# Substitutions in a minibinder against a DUF222 domain-containing protein

The target was a DUF222 domain-containing protein from Streptosporangiales.

Target sequence: MVGNRVMALSDGEAVSALWLVLEQQGSPLDAARLRADEARVAEAAGREDIRAEIGPDEKATPGDAARAALLYLAESDPGTVARAAEIAATGRAERFDPALIGVGALVLIAVRTEFKLERDPEKGWAFKLHHRPMRDSTLGRLISKLIGLYPPP

Starting binder sequence: SEKEEIKERIEKIKKLIEKLDKAYEALEKGEPAEDVLEEAVKALKEENVLGLSDEQIEEFRREASKSRLALVVSIIKLGFKAEFMLFEEEEEAQ

Modelled complex:
């Protein structure tokens, strides 16, 4: 199944697959948006109330966050995720390492694509993190990994 | 022949990927962004395998010239586009 394929990806493969899925879906992967989203994630991850709500500091690698985002995206678009994982598993895409851009920004874009219709434009996803998603949900796991990319304040 | 045409496209895609990889490495080494941008544009024109129009190449130049980060992001986008194309062409060749 798609989930097993995603979890088999190395960190580099998972970040590459995430980029491919977002590109296929027409998500805005330009430098200005990526920088802004990285700043938003870093700000949210630095909030004590959000980290207390998510639980103990959970350290995550870029691959952990990328794989969690891929599992989340596969709930609505398993075919695109499976294809991206297949291409990424060749290992060739790792020569263009998207990790220099910040995996947190990529994960935030993945979540915002799914949440645009339900989010307050002024309060953003940070408000959503304050109202804790269910721990066992794919979104809850994704948010835990996303916050875990950043050191505690 | 069709098979020979596919092989020729595969080789062109591989050359483009190599040139984009070198451009990416040059950025990592701290080479001037303006020089790397011009090498990338040259590569897109010389290896006209992505089918980009002159207008699309100028759009790439405009976006990639905004900052060093914008150039990095633009090269990564092209690299993944070329890798995706290569994967599809290699499947076609089987």
């Amino acid at each position: 199944m798609v989930g097993n394929r995603v979890m088999a990806l190395s960190d580099g493969e998972a970040v590459s697959a995430l980029w491919l899925v977002l590109e296929q879906q027409g998500s805005p992967l330009d430098a200005a948006r990526l920088r802004a989203d990285e700043a938003r994630v870093a700000e949210a991850a630095g909030r004590e109330d959000i980290r207390a709500e998510i639980g103990p500091d959970e350290k995550a690698t870029p691959g952990d966050a990328a794989r969690a985002a891929l599992l989340y995206l596969a709930e609505s678009d398993p075919g695109t995720v499976a294809r991206a994982a297949e291409i990424a598993a060749t290992g060739r895409a790792e020569r263009f390492d998207p990790a220099l851009i910040g995996v947190g920004a990529l994960v935030l874009i993945a979540v915002r694509t799914e949440f645009k219709l339900e989010r307050d434009p002024e309060k953003g996803w940070a408000f959503k993190l304050h109202h804790r998603p269910m721990r066992d949900s794919t979104l809850g796991r994704l948010i835990s990994k996303l916050i875990g990319l950043y050191p505690p304040p | 022949s069709e098979k020979e045409e596919i092989k020729e496209r595969i080789e062109k895609i591989k050359k483009l990927i190599e040139k984009l990889d070198k451009a990416y490495e040059a950025l990592e080494k701290g080479e001037p962004a303006e020089d790397v941008l011009e090498e990338a544009v040259k590569a897109l024109k010389e290896e006209n395998v992505l089918g980009l129009s002159d207008e699309q190449i100028e759009e790439f130049r405009r976006e990639a010239s905004k900052s060093r980060l914008a150039l990095v992001v633009s090269i990564i986008k092209l690299g993944f586009k070329a890798e995706f194309m290569l994967f599809e062409e290699e499947e076609e060749a089987q």

All structures and binding effects reported here were computed, and none is an experimental finding.

## 1. F84->L

F84->L was predicted to lower affinity sharply. The binder's F84, on helix 4, had packed against target I87, whereas the leucine variant could not be docked reliably. The smaller, nonaromatic side chain probably covered this hydrophobic spot less well. The starting design remained the parent sequence.

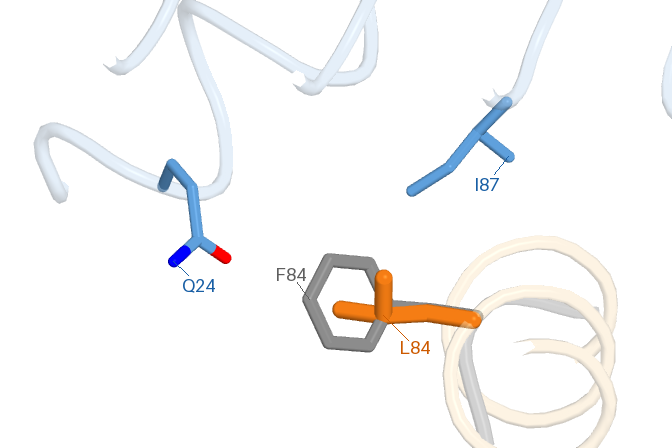
F84->L overlaid on the parent pose near target Q24 and I87, with the old side chain gray, the new one orange and target residues blue. The close-ups each come from a single predicted structure, whose polar contacts are dashed; a bond that most other predictions lack is treated as absent in the text.

## 2. F80->V/F84->I

In our computational screen, F80->V/F84->I greatly weakened binding. Binder F80, also on helix 4, had lain against target S16, W19, L20, A93 and P98. Shrinking both rings left no credible pose, and the pair was dropped without revealing either substitution's share.

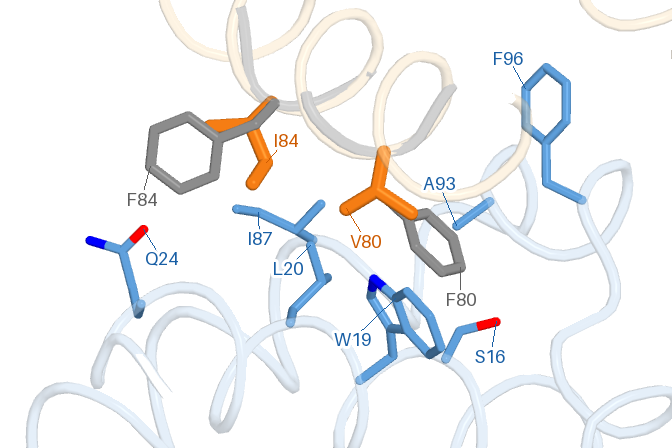
F80->V/F84->I overlaid on the parent pose near target W19, L20 and I87.

## 3. F87->N

For F87->N, the prediction was much weaker affinity. Binder F87, late in helix 4, had covered target R83, E86, I87 and T90. Small, polar asparagine presumably could not replace that packing. It yielded no dependable complex and was discarded.

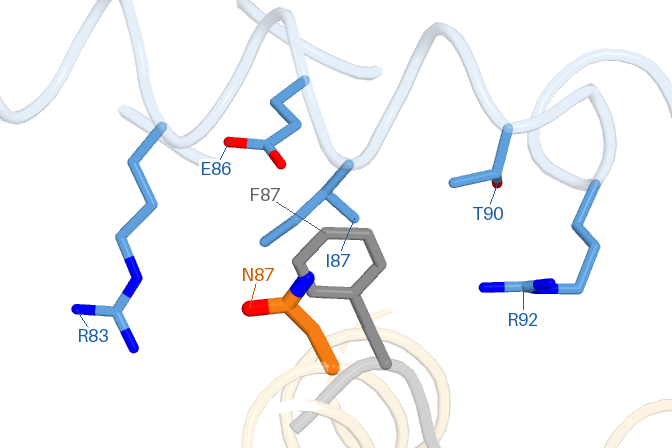
F87->N beside target R83, E86, I87 and T90.

## 4. F84->I

With F84->I alone, the binder's modelled hold loosened greatly. Like leucine, isoleucine gave no reliable pose in place of the ring on target I87, suggesting that hydrophobicity alone was insufficient. This rejected substitution could by itself account for trial 2.

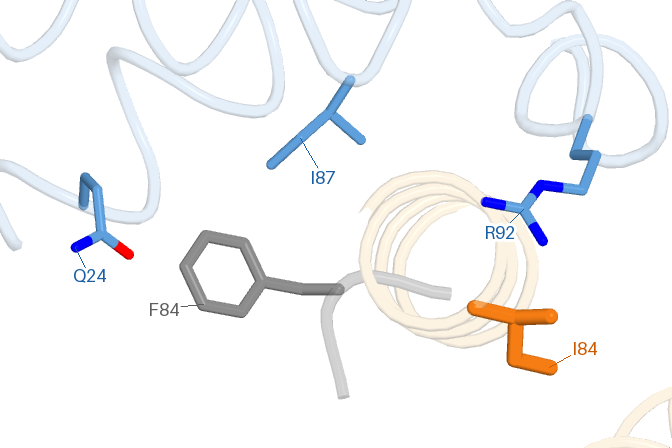
F84->I overlaid on the parent pose near target Q24, I87 and R92.

## 5. K77->S/F87->K

A binder carrying K77->S/F87->K was expected to lose much of its affinity. Its K77, on helix 4, had touched target L29 and hydrogen-bonded to that residue's backbone. Serine was probably too short for this, while lysine removed the ring covering target I87. The pair gave no trustworthy pose and was not kept.

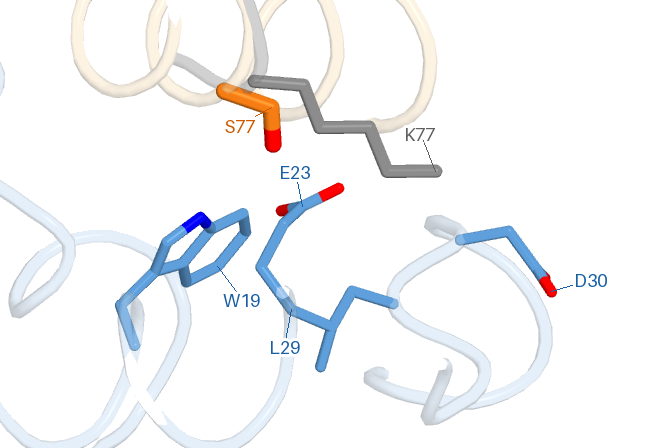
K77->S overlaid on the parent pose near target W19, E23 and L29.

## 6. F80->V/F87->K

The screen predicted far weaker binding for F80->V/F87->K. Two of the binder's broadest contacts, around target W19 and I87, lost their rings, and its placement became uncertain. Lysine may also have been repelled by target R83, though neither substitution was isolated. The parent sequence stood.

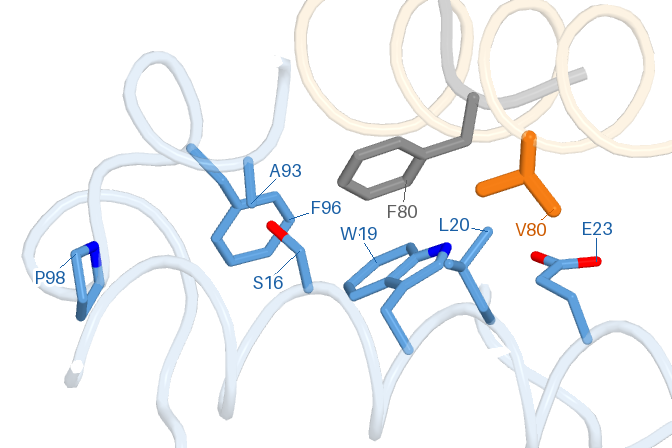
F80->V beside target S16, W19 and L20.

## 7. I76->F

I76->F weakened predicted affinity. On binder helix 4, isoleucine had touched target W19 and I101; phenylalanine kept I101 but exchanged W19 for F96. Despite new packing elsewhere, binder helix 1 lost contacts with target R95, F96 and D97. The bulkier ring may have displaced that loop, and it was rejected.

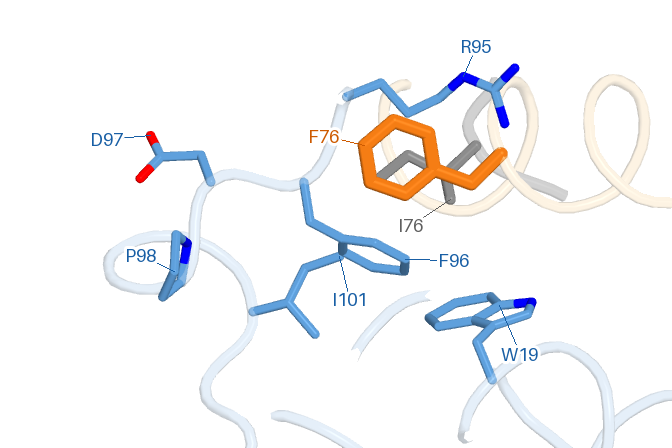
I76->F among target W19, F96 and I101.

## 8. F84->W

With F84->W, the computed hold on the target tightened greatly. Phenylalanine had reached only target I87, but tryptophan also packed against target L20, Q24, R83 and A84. The larger ring apparently filled space between two target helices, consistent with the losses from smaller side chains. Binder E83 also gained a salt bridge to target R92. This variant became the parent sequence.

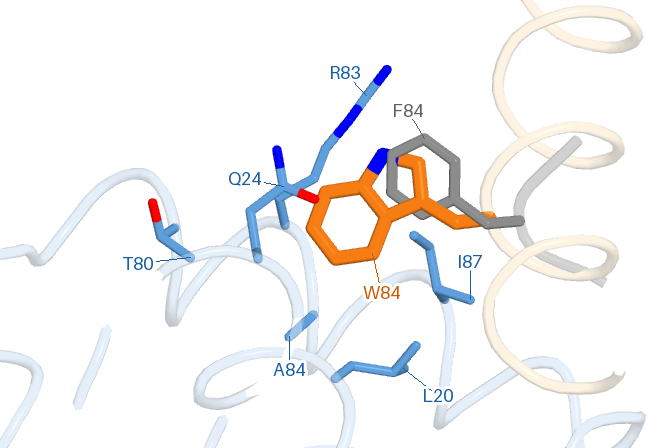
F84->W among target L20, Q24, R83, A84 and I87.

## 9. E63->W

On adding E63->W, affinity was predicted to fall steeply. Binder E63, on helix 3, had sat near the like-charged target D30, yet removing its charge left no convincing pose. The contacts did not explain this, and glutamate was retained.

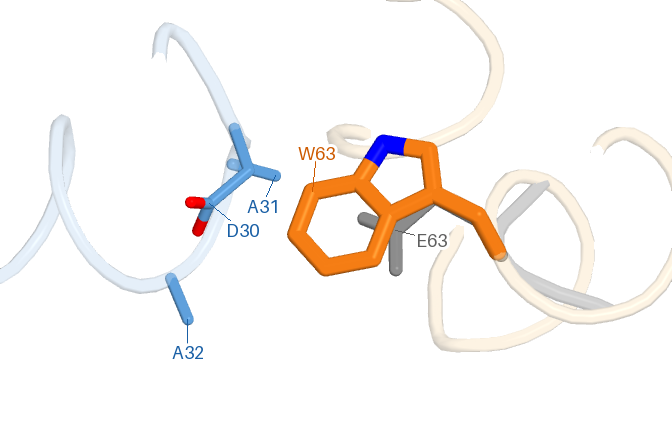
E63->W overlaid on the parent pose near target D30, A31 and A32.

## 10. E88->L

Computationally, E88->L weakened binding substantially. Binder E88, near the end of helix 4, had formed a salt bridge with target R83, whereas leucine made no lasting contact. Binder E91 lost its bridge to the same arginine, suggesting that charge pairing there had supported this parent sequence. Leucine was not adopted.

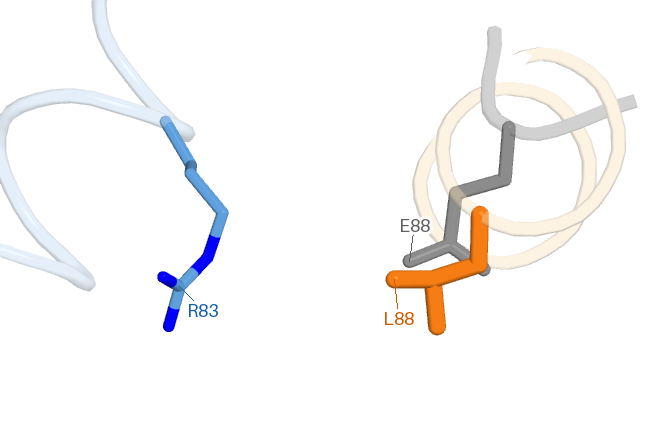
E88->L near target R83.

## 11. E63->F/G79->D

For E63->F/G79->D, predicted affinity was far lower. A ring again replaced the binder's acid near target D30, and aspartate replaced a helix 4 glycine that had only grazed target F96. Either could have upset docking, which became unreliable, and both were dropped.

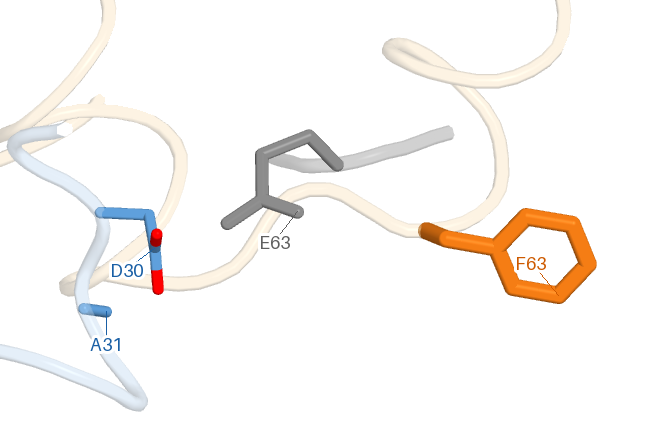
E63->F overlaid on the parent pose near target D30 and A31.

## 12. F80->V/E90->S

With F80->V/E90->S, the modelled hold was essentially unchanged. Valine kept target W19 and L20 and added E23, but lost S16, A93 and P98. Serine gave up the salt bridge from binder E90, late in helix 4, to target R92. New contacts, including a hydrogen bond from binder W84 to the backbone of target L20, may have compensated. The parent sequence was kept.

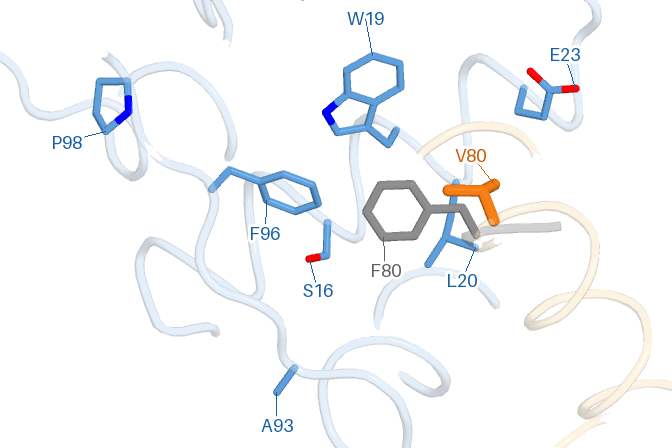
F80->V beside target W19, L20 and E23.

## 13. E90->D

Given E90->D, the binder was expected to bind far more weakly. Aspartate preserved the charge but, being shorter, apparently could not reach target R92. The lost bridge was an incomplete explanation, since serine had been tolerated alongside binder V80. Glutamate stayed.

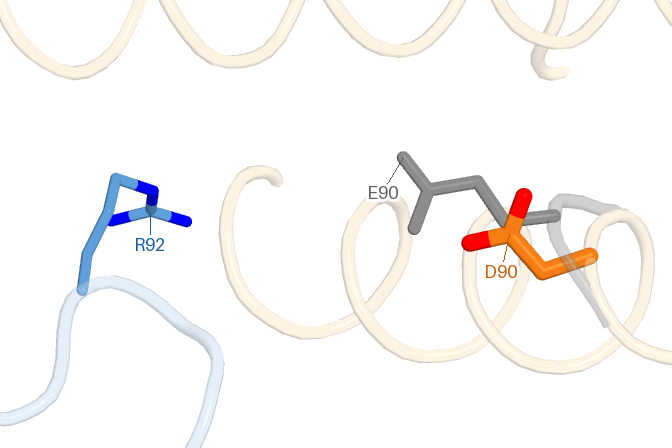
E90->D near target R92.

## 14. L86->Y

In the screen, L86->Y was predicted to impair binding severely. Binder L86, on helix 4, had rested against target R92. Tyrosine gave no well-defined complex, perhaps because its rigid ring crowded that loop, and was discarded.

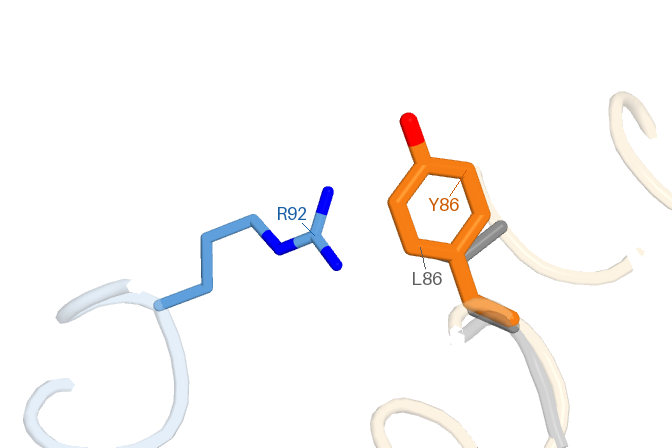
L86->Y overlaid on the parent pose near target R92.

## 15. V73->I

V73->I markedly reduced computed affinity. Binder V73, on helix 4, had nestled among target D30, A31, L34 and I101. One extra carbon left no reliable pose, suggesting a tight fit, so valine was retained.

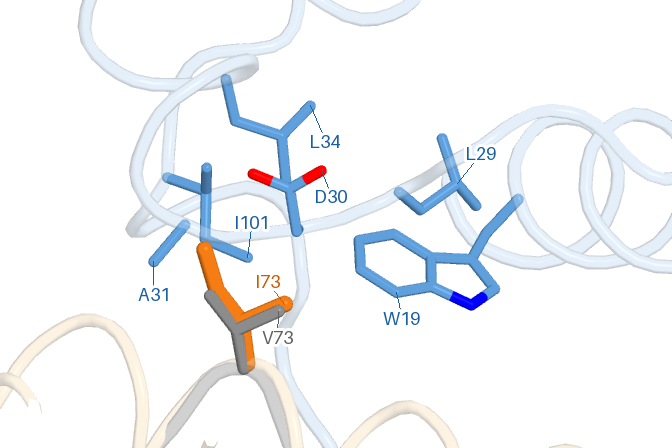
V73->I overlaid on the parent pose among target D30, A31, L34 and I101.

## 16. E90->P

With E90->P, the predicted hold loosened greatly. Proline formed no stable contact in place of the bridge to target R92, and contacts shifted as far away as binder helix 1. Lacking a backbone NH, it may also have distorted the end of helix 4. It was rejected.

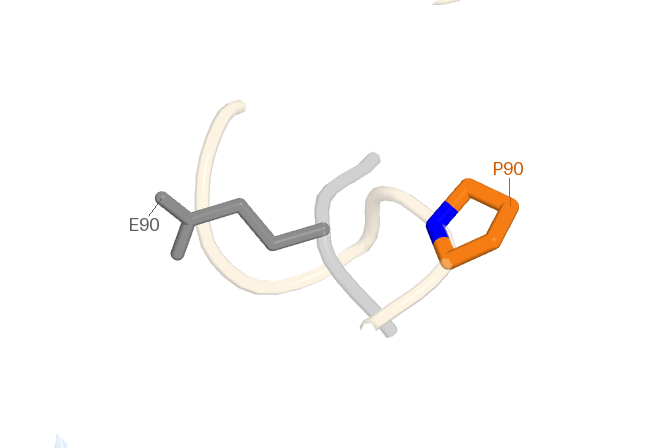
E90->P, with the parent binder overlaid on the new pose.

## 17. Y24->K/K77->R

When the binder carried Y24->K/K77->R, its expected affinity rose. On helix 1, tyrosine had touched target F96 and hydrogen-bonded to the backbone of target D97; lysine instead packed against target R95 and bonded to its backbone. Arginine preserved packing on target W19 and L29 but traded the L29 backbone bond for a salt bridge with target E23. Binder D21 also gained a bridge to target R95. Better charge pairing plausibly helped, although the substitutions were not separated. Both entered the parent sequence.

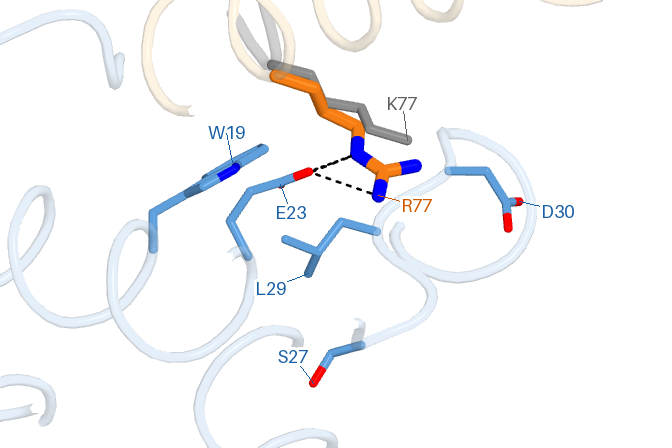
K77->R beside target W19, E23 and L29.

## 18. G79->N/F80->L

Our screen predicted weaker binding for G79->N/F80->L. Asparagine packed against target R95, which glycine had only brushed, while leucine kept target W19, L20 and R95 but lost S16 and A93. Binder K24 and W84 both lost their hydrogen bonds to the target backbone. Crowding or reduced packing could have been responsible, and neither substitution was kept.

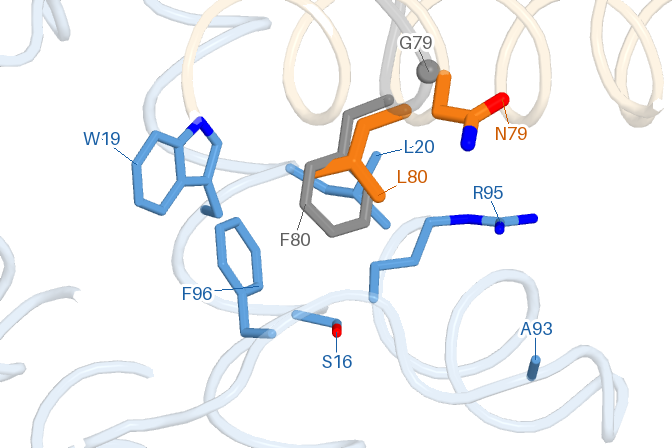
G79->N/F80->L near target W19, L20 and R95.

## Final design and target preferences

The best design carried Y24->K/K77->R/F84->W. It had a confidently modelled interface and was predicted to bind far better than the starting design.

Final binder sequence: SEKEEIKERIEKIKKLIEKLDKAKEALEKGEPAEDVLEEAVKALKEENVLGLSDEQIEEFRREASKSRLALVVSIIRLGFKAEWMLFEEEEEAQ

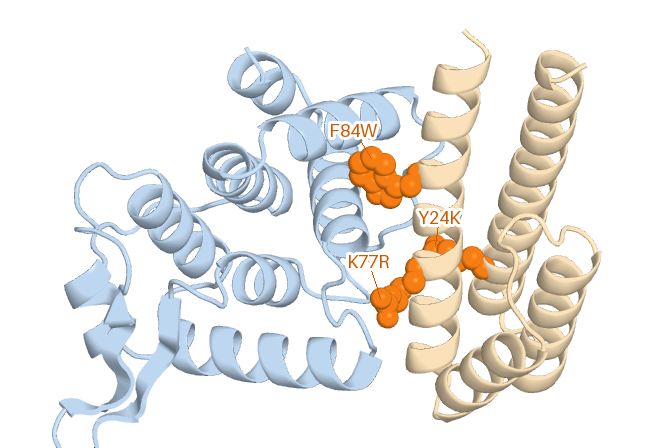
The final complex, with the target pale blue, the binder pale orange and substituted side chains as orange spheres.

The predictions favored an interface carried by binder helix 4: tryptophan at 84 spanning target L20 and I87, phenylalanine at 87 over target R83 and I87, and compact V73 and I76 near target W19 and I101. Binder F80 covered target W19 and L20 broadly, although valine was tolerated in one combination.

Around this core, the modelled complex paired binder R77 and K81 with target E23, and binder D21, E83 and E90 with target R92 or R95. Binder K24, favored together with R77, bonded to the target backbone.

On the binder, the predictions argued against aliphatic residues at 84, polar residues at 87, added bulk at 73, 76 or 86, aromatic rings at 63, leucine at 88, and aspartate or proline at 90.